# Editing a minibinder against a Paenibacillus barstar-domain protein

The target, from a Paenibacillus barstar (barnase inhibitor) domain-containing protein: MPVHEFVIENRSDVENSSYLTYTRDSNGDLYREGLIVIEYTSIDDEFIEYINDSLNWISTWNPSTEQNGMGLNHIGVTLIDGSNLITFKGIIQSWADMLKYAPQKIILNRSYCILKSDLLKKLGKLVHLIERAEIETKCILHLGI

The starting 63-residue minibinder: DNYNLDVADYLLRFAAKVAGPDTYNRWAARYQRLKAAGADTPEELAEIQRLIREMTLELEKFQ

Structure prediction before any mutation:
């Protein structure tokens, strides 16, 4: 299952780097400029698609085109910073709160099955990363499929 | 389990909807060769990552 990754980044590194490079190995481990990334979370694409309408309420920036937009680029990268981190955190926390009422096995899009506990753990980690980005005056870089 | 093959397969399914048939067929042929080989050796890993990057750069325009 393809995933979306979320990492903490400095906006200046994303803006100024012609070649800030994230890669994945055959196990899906994430590398930043050849160094293993330890603090990140992965969210399954099926879940990102499921909540996508709410994600479109977030103002975002596309580093590749240097254009502002709304929501996540499912292919390619998206940057979220500043006050937009507050909106992102609120949306993700709201989904996490709602999912507490879901059954143990969640079925999305009529066929995709995920354990509620696994999803809540990943969403909780994402909220934590957003809070750290806020505290450290950094941003969240979203890596799409 | 090979994450790069999963990503390439996803991108090919999206490409089938938006890319021209010649472009799709060239990407699919490369994918099938890499899938059959296992995409495990350093050279195969580099090739699957190049394929993913080429598809990503072309397909991000259609979202």
């Amino acid at each position: 299952m393809p995933v979306h990754e979320f990492v903490i980044e400095n906006r200046s590194d994303v803006e100024n780097s012609s070649y800030l490079t994230y890669t994945r190995d055959s196990n899906g481990d994430l590398y930043r400029e050849g160094l293993i990334v330890i603090e990140y979370t992965s969210i399954d694409d099926e879940f990102i698609e499921y909540i996508n309408d709410s994600l479109n309420w977030i103002s975002t920036w596309n580093p590749s085109t240097e254009q502002n937009g709304m929501g996540l680029n499912h292919i390619g990268v998206t940057l979220i910073d500043g006050s937009n981190l507050i909106t992102f955190k609120g949306i993700i926390q709201s989904w996490a709160d709602m999912l507490k009422y879901a059954p143990q096995k969640i079925i999305l899009n009529r066929s995709y099955c995920i354990l509620k506990s696994d999803l809540l753990k990943k969403l909780g980690k994402l909220v934590h990363l957003i809070e750290r980005a806020e505290i450290e005056t950094k941003c969240i870089l979203h890596l799409g499929i | 389990d090979n994450y790069n093959l999963d990503v390439a397969d996803y991108l090919l399914r999206f490409a089938a909807k938006v890319a021209g048939p010649d472009t799709y067929n060239r990407w699919a042929a490369r994918y099938q060769r890499l899938k059959a080989a296992g995409a495990d050796t350093p050279e195969e890993l580099a090739e699957i990552q190049r394929l993913i990057r080429e598809m990503t750069l072309e397909l991000e325009k259609f979202q």

The site was mostly loop and strand. Binder helix 1 lay against target P2, V3, I145 and the R24–G28 turn, while helices 1 and 3 together surrounded target I75. All structures and binding outcomes here were computed, not measured. Each mutant was made from the best design so far, the incumbent, and compared with it.

## N2H, G20P, K35E

Binder N2 grazed target S26, while G20 and K35 had no lasting contact with the target. The mutant was predicted to bind more weakly and was dropped. It could not be placed reliably, so contacts offered no explanation, though replacing a flexible loop glycine with proline may have strained the fold.

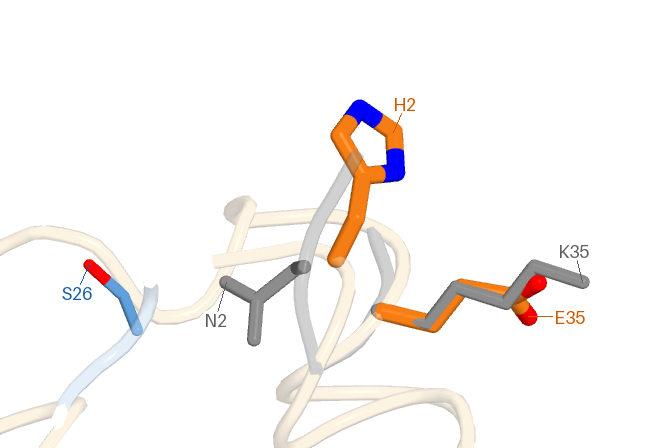
N2H and K35E overlaid on the incumbent's pose with target S26, showing old side chains in gray, new ones in orange and target residues in blue. The close-ups each come from a single predicted structure, whose polar contacts are dashed; the text follows the consensus of the predictions, so the two can differ.

## Y10R, L11F, F14S

On binder helix 1, Y10 rested against target P2 and I145, and both L11 and F14 met target I75. Predicted binding weakened, and the starting design stayed. No dependable pose emerged, but putting charged and polar side chains in place of aromatic rings plausibly left this nonpolar patch poorly covered.

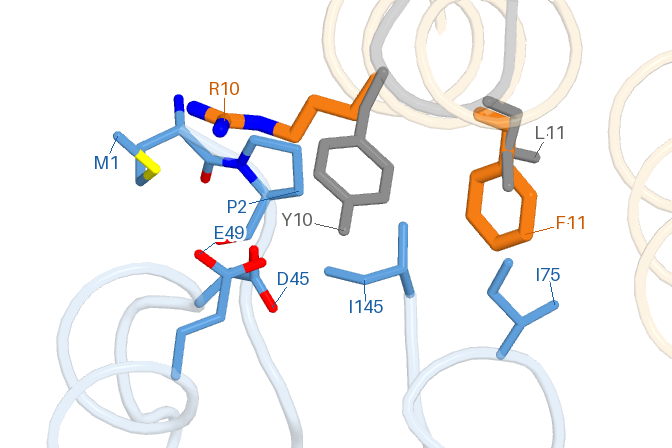
Y10R and L11F overlaid on the incumbent's pose near target P2, I75 and I145.

## L11V, L45H, Q49W, T56V

Binder L11 and T56 flanked target I75, L45 brushed target S26, and Q49 hydrogen-bonded to the backbone of target R24. This mutant was predicted to bind more weakly and was set aside. Its placement was uncertain. Tryptophan may have been too bulky to replace the glutamine, or valine too short at position 11.

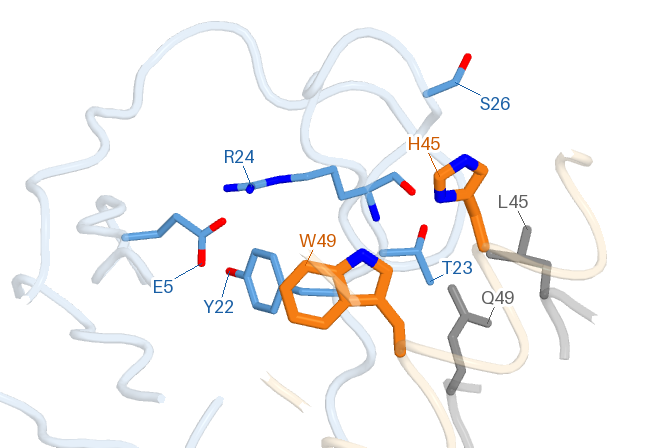
Q49W and L45H with target Y22, T23, R24 and S26.

## D9E, L45E, F62L

Of these binder residues, only L45 reached the target, lightly touching its S26. The mutant was predicted to bind far more tightly and became the incumbent, carrying all three edits forward.

Binder E45 now packed against target S26, while E9 and L62 stayed off the interface. Binder L59 joined the cluster around target I75, although N4 lost its hydrogen bond to target D25, and Y3 and Q63 stopped packing against target V3 and N73, respectively. Glutamate may suit the polar turn better than leucine, but its contribution was not isolated.

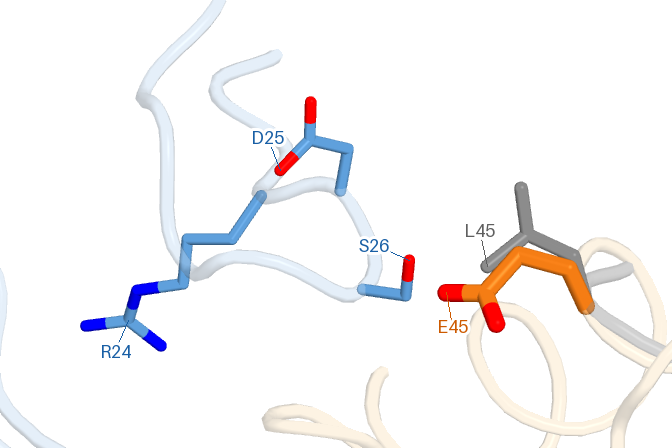
L45E beside target R24, D25 and S26.

## L11F, E45D, Q49M

In the new incumbent, L11 touched target I75 and I145, E45 met target S26, and Q49 bonded to the target's R24 backbone. Much weaker binding was predicted, so nothing was kept. There was no reliable pose to inspect, but methionine cannot reproduce glutamine's hydrogen bonding, aspartate has less reach than glutamate, and phenylalanine might have crowded the isoleucines.

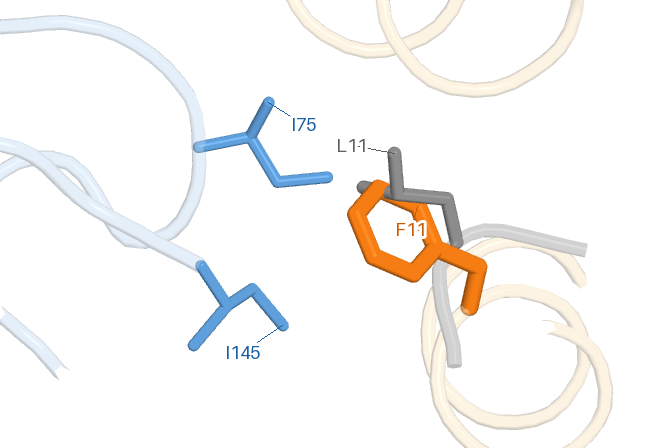
L11F with target I75 and I145.

## Y3D, V7L, E45H, T56A

Binder Y3 lay among target P2, R24, S26 and G28, hydrogen-bonding to the target backbone at V3 and S26. Binder V7, E45 and T56 touched target I145, S26 and I75, respectively. The incumbent held, as the mutant was predicted to bind far more weakly. It adopted another pose, with no edited residue steadily engaged. Losing the tyrosine ring was a likely contributor, since a small, charged aspartate cannot fill the same space.

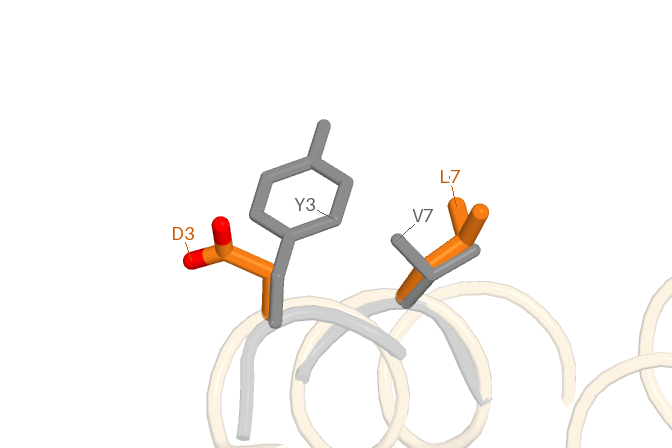
Y3D and V7L, with the incumbent overlaid on the new pose and no target residue near enough to draw.

## N4L, L11D, E45I

Binder N4 hydrogen-bonded to the backbone of target R24, L11 covered target I75 and I145, and E45 sat against target S26. Predicted binding fell sharply, and the edits were discarded. The binder docked differently, and none of the new side chains held a contact. Burying aspartate against isoleucines would probably be costly, and leucine lacks asparagine's hydrogen-bonding amide.

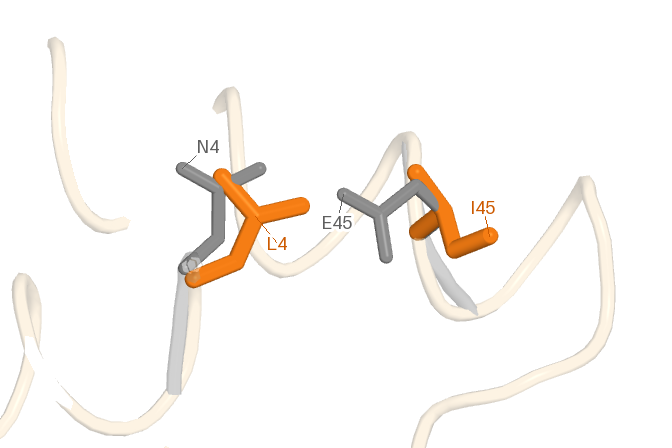
N4L and E45I, with the incumbent superposed on the new pose and no target residue in range.

## D1Y, Y3L, L59R

Binder D1 skimmed target S26, Y3 bridged target P2 and the turn, and L59 leaned on target I75. The mutant was expected to bind much more weakly and went no further. It had no trustworthy pose. Leucine at position 3 offered neither ring nor hydroxyl, and arginine at 59 may have brought an unwelcome charge to the nonpolar cluster.

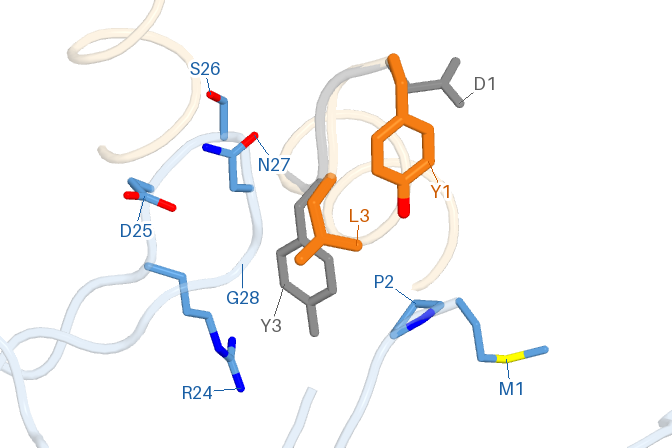
Y3L and D1Y overlaid on the incumbent's pose beside target M1, P2 and R24–G28.

## D1S, E44Q, E60A, K61P

Binder E60 packed against target I75 and hydrogen-bonded to target S64. Binder D1 only grazed target S26, and E44 and K61 had no steady partners on the target. This mutant was predicted to bind more tightly, and all four edits passed into the new incumbent.

Binder A60 kept the I75 contact without the S64 bond, S1 still grazed target S26, and Q44 and P61 remained off the interface. Binder Q63 gained a hydrogen bond to the target's H74 backbone, while Y10 stopped packing against target D45. Alanine may suit the nonpolar neighbourhood, and proline may have redirected the end of helix 3, but the effects could not be separated.

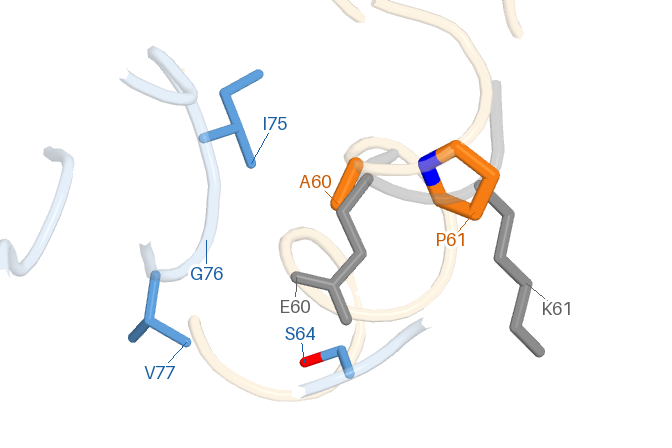
E60A and K61P with target S64, I75, G76 and V77.

## Y10A, E45Y, A60K

Binder Y10 lay against target P2, H74 and I145 and hydrogen-bonded to target D45 and H74. Binder E45 met target S26, and A60 met target I75. With far weaker predicted binding, the mutant was rejected. Its pose was unresolved, though alanine could hardly have replaced the tyrosine's packing and hydrogen bonds, and lysine may have fitted poorly beside the isoleucine.

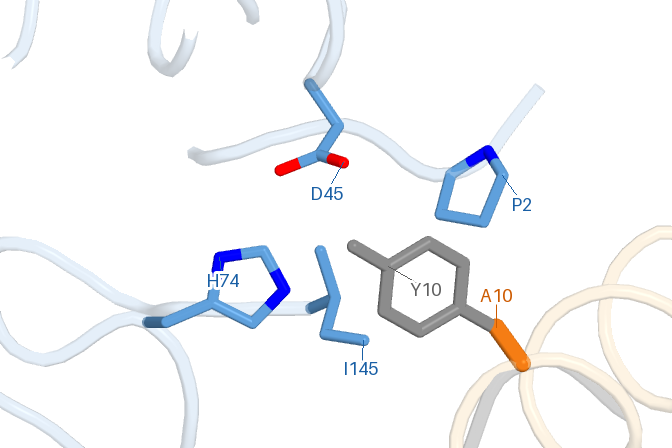
Y10A overlaid on the incumbent's pose among target P2, D45, H74 and I145.

## N4S, Y10A, E45V

Binder N4 and E45 held the target turn at R24 and S26, while Y10 spanned target P2, D45, H74 and I145. The mutant was predicted to bind much more weakly, leaving the incumbent in place.

In a shifted pose, A10 only brushed the tyrosine's former partners, S4 and V45 were disengaged, and binder Y3 lost its hydrogen bond to target V3 and its packing against target R24. New contacts, including a salt bridge from binder R13 to target E46, apparently could not compensate for the trimmed side chains.

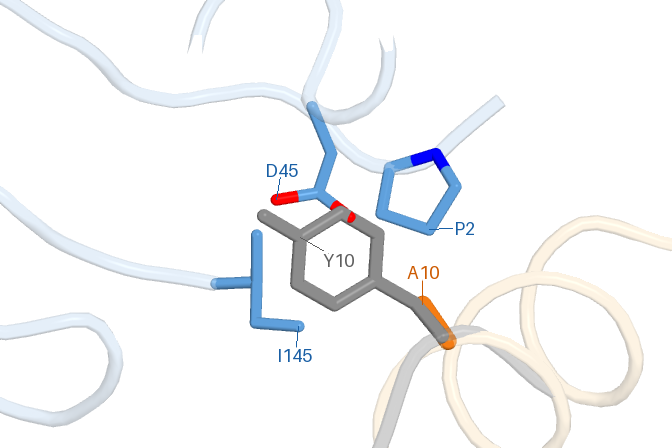
Y10A near target P2, D45 and I145, with the incumbent overlaid on the new pose.

## N2H, D6K, E45D

Binder N2 and E45 both packed against target S26, and D6 lightly touched target M1 and P2. Modelled binding was far weaker, and the edits were dropped. The pose shifted so that binder K6 met target P2 and Y10 reached target E46, but binder H2 and D45 made no steady contact. Binder Y3 also lost target R24, S26 and G28, suggesting that the grip on the turn mattered more than the contacts gained.

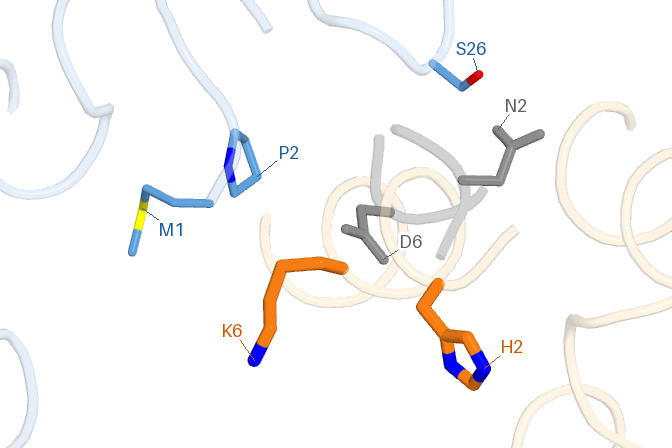
D6K and N2H with target M1, P2 and S26.

## Y10R, L11K, L57R, Q63F

Binder Y10 and L11 covered the patch around target I145, while L57 had no steady target contact. Binder Q63 packed against target N73 and I75 and bonded to the target backbone at H74 and I75. The prediction was for much weaker binding, so the incumbent stood. None of the new residues engaged, and binder T56 and A60 lost target I75 too. Positive charges probably suited the hydrophobic surface poorly, and phenylalanine offered no polar side chain to the loop.

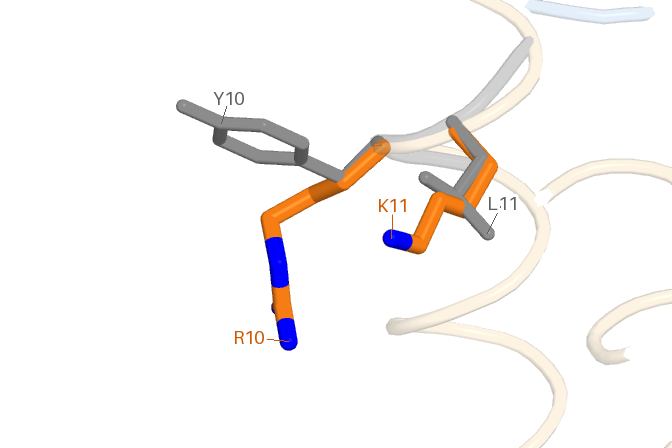
Y10R and L11K, with the incumbent laid over the new pose and no target residue close enough to show.

## R53L, T56Y, Q63E

Binder T56 touched target I75, Q63 held the target's N73–I75 loop, and R53 lay off the interface. This mutant was predicted to bind far more weakly and was not retained. Yet Y56 still met I75, E63 kept the backbone hydrogen bonds, and L53 remained unengaged. Binder positions 59 and 63 no longer packed against target I75, perhaps through crowding by the tyrosine, but these modest changes did not fully explain so large a drop.

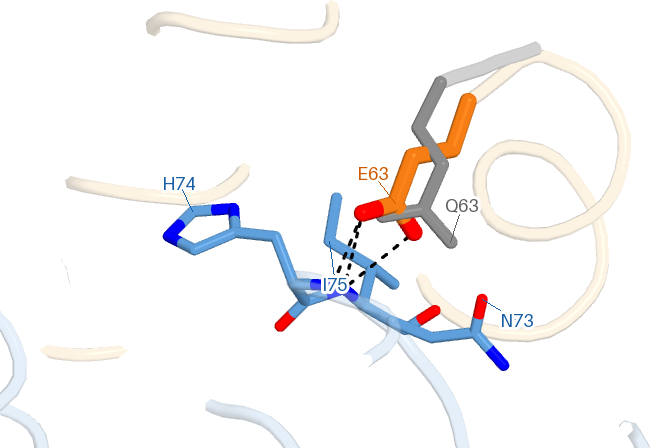
Q63E beside target N73, H74 and I75.

## F14M, E45K, R53Y, T56Y

Binder F14 and T56 approached target I75 from separate helices, E45 touched target S26, and R53 had no steady target partner. Predicted binding was much weaker than the incumbent's, and the mutant was discarded. It took a different pose with none of the edited positions engaged. Reshaping the cluster around I75 or reversing the charge at binder position 45 could have disfavoured the earlier arrangement.

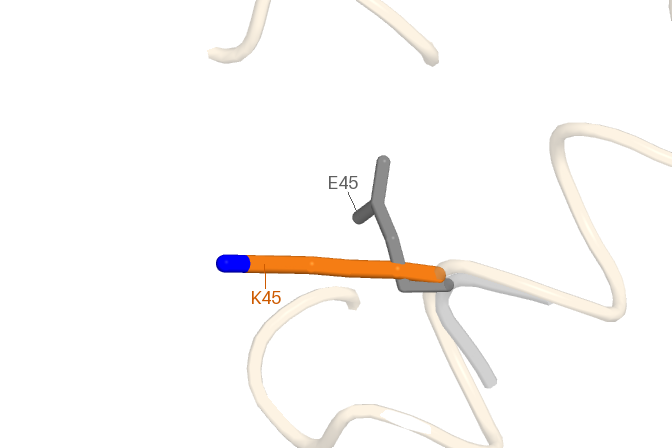
E45K, with the incumbent superposed on the new pose and no target residue within drawing range.

## N2L, E45M, A60G

Binder N2 and E45 flanked target S26, and A60 rested on target I75. The edits were predicted to weaken binding greatly and were not kept. The binder settled differently, with no lasting contact from the new residues. Nonpolar side chains may have been poor partners for the serine, while glycine removed a packing methyl group and may have loosened the helix.

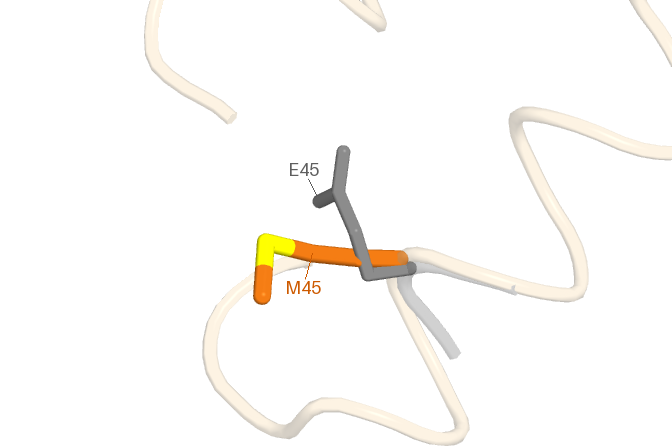
E45M, with the incumbent overlaid on the new pose and no target residue nearby.

## Y3I, F14L, E45Y, Q49M

Binder Y3, E45 and Q49 all engaged the target's R24–G28 turn, and F14 lay against target I75. Far weaker binding was predicted, and the incumbent remained. No convincing pose was found. Losing both the tyrosine at position 3 and the amide at 49 plausibly undermined the hold on the turn, though no single edit could be blamed.

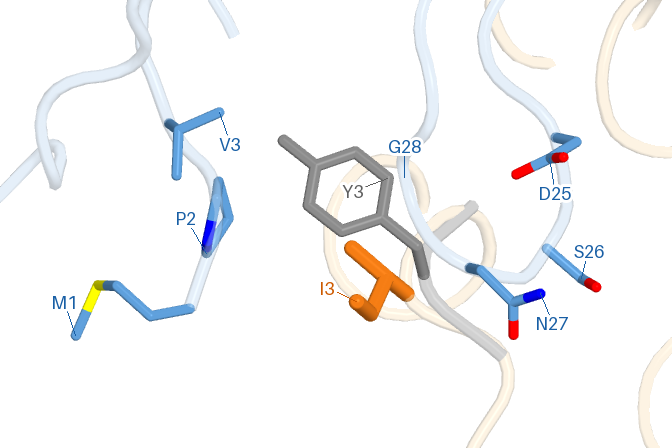
Y3I overlaid on the incumbent's pose near target P2, V3, S26 and G28.

## The best design and what the target wants

The best design carried D9E, L45E and F62L together with D1S, E44Q, E60A and K61P. It had a confidently modelled interface and was predicted to bind far more tightly than the starting design.

Its sequence: SNYNLDVAEYLLRFAAKVAGPDTYNRWAARYQRLKAAGADTPEQEAEIQRLIREMTLELAPLQ

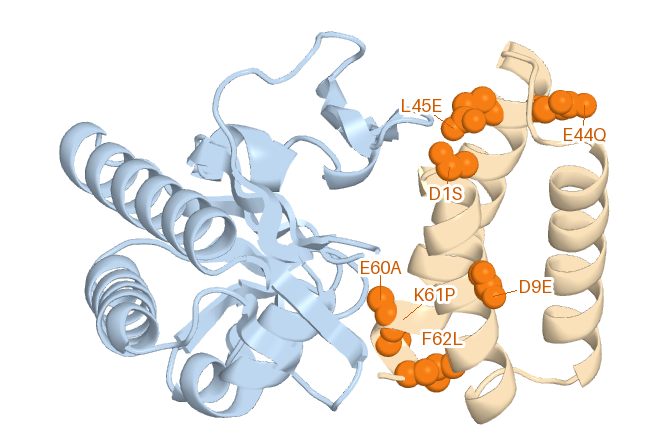
The whole final complex, with the target in pale blue, the binder in pale orange and side chains that differ from the start as orange spheres.

At the target's R24–G28 turn, the predictions favoured a tyrosine at binder position 3 supported by polar residues: N4 and Q49 bonding to the target's R24 backbone, and N2 and E45 against target S26. Every mutant that replaced binder E45 was predicted to bind far more weakly, even with aspartate, although each carried other edits.

Around target I75, they favoured an uncharged, largely hydrophobic cradle of binder L11, F14, T56, L59 and a small A60, with Q63 bonding to the target loop's backbone. Between the two regions, binder Y10 supplied a ring for target P2, H74 and I145, along with hydrogen bonds to target D45 and H74.

Because edits always came in groups, these preferences remain inferences. The predictions argued against giving up either interface tyrosine, putting charge at binder positions 10, 11 or 59, adding bulk at 56, or making the polar residues facing the turn hydrophobic. They favoured leaving the central aromatic and leucine contacts intact and adjusting the rim.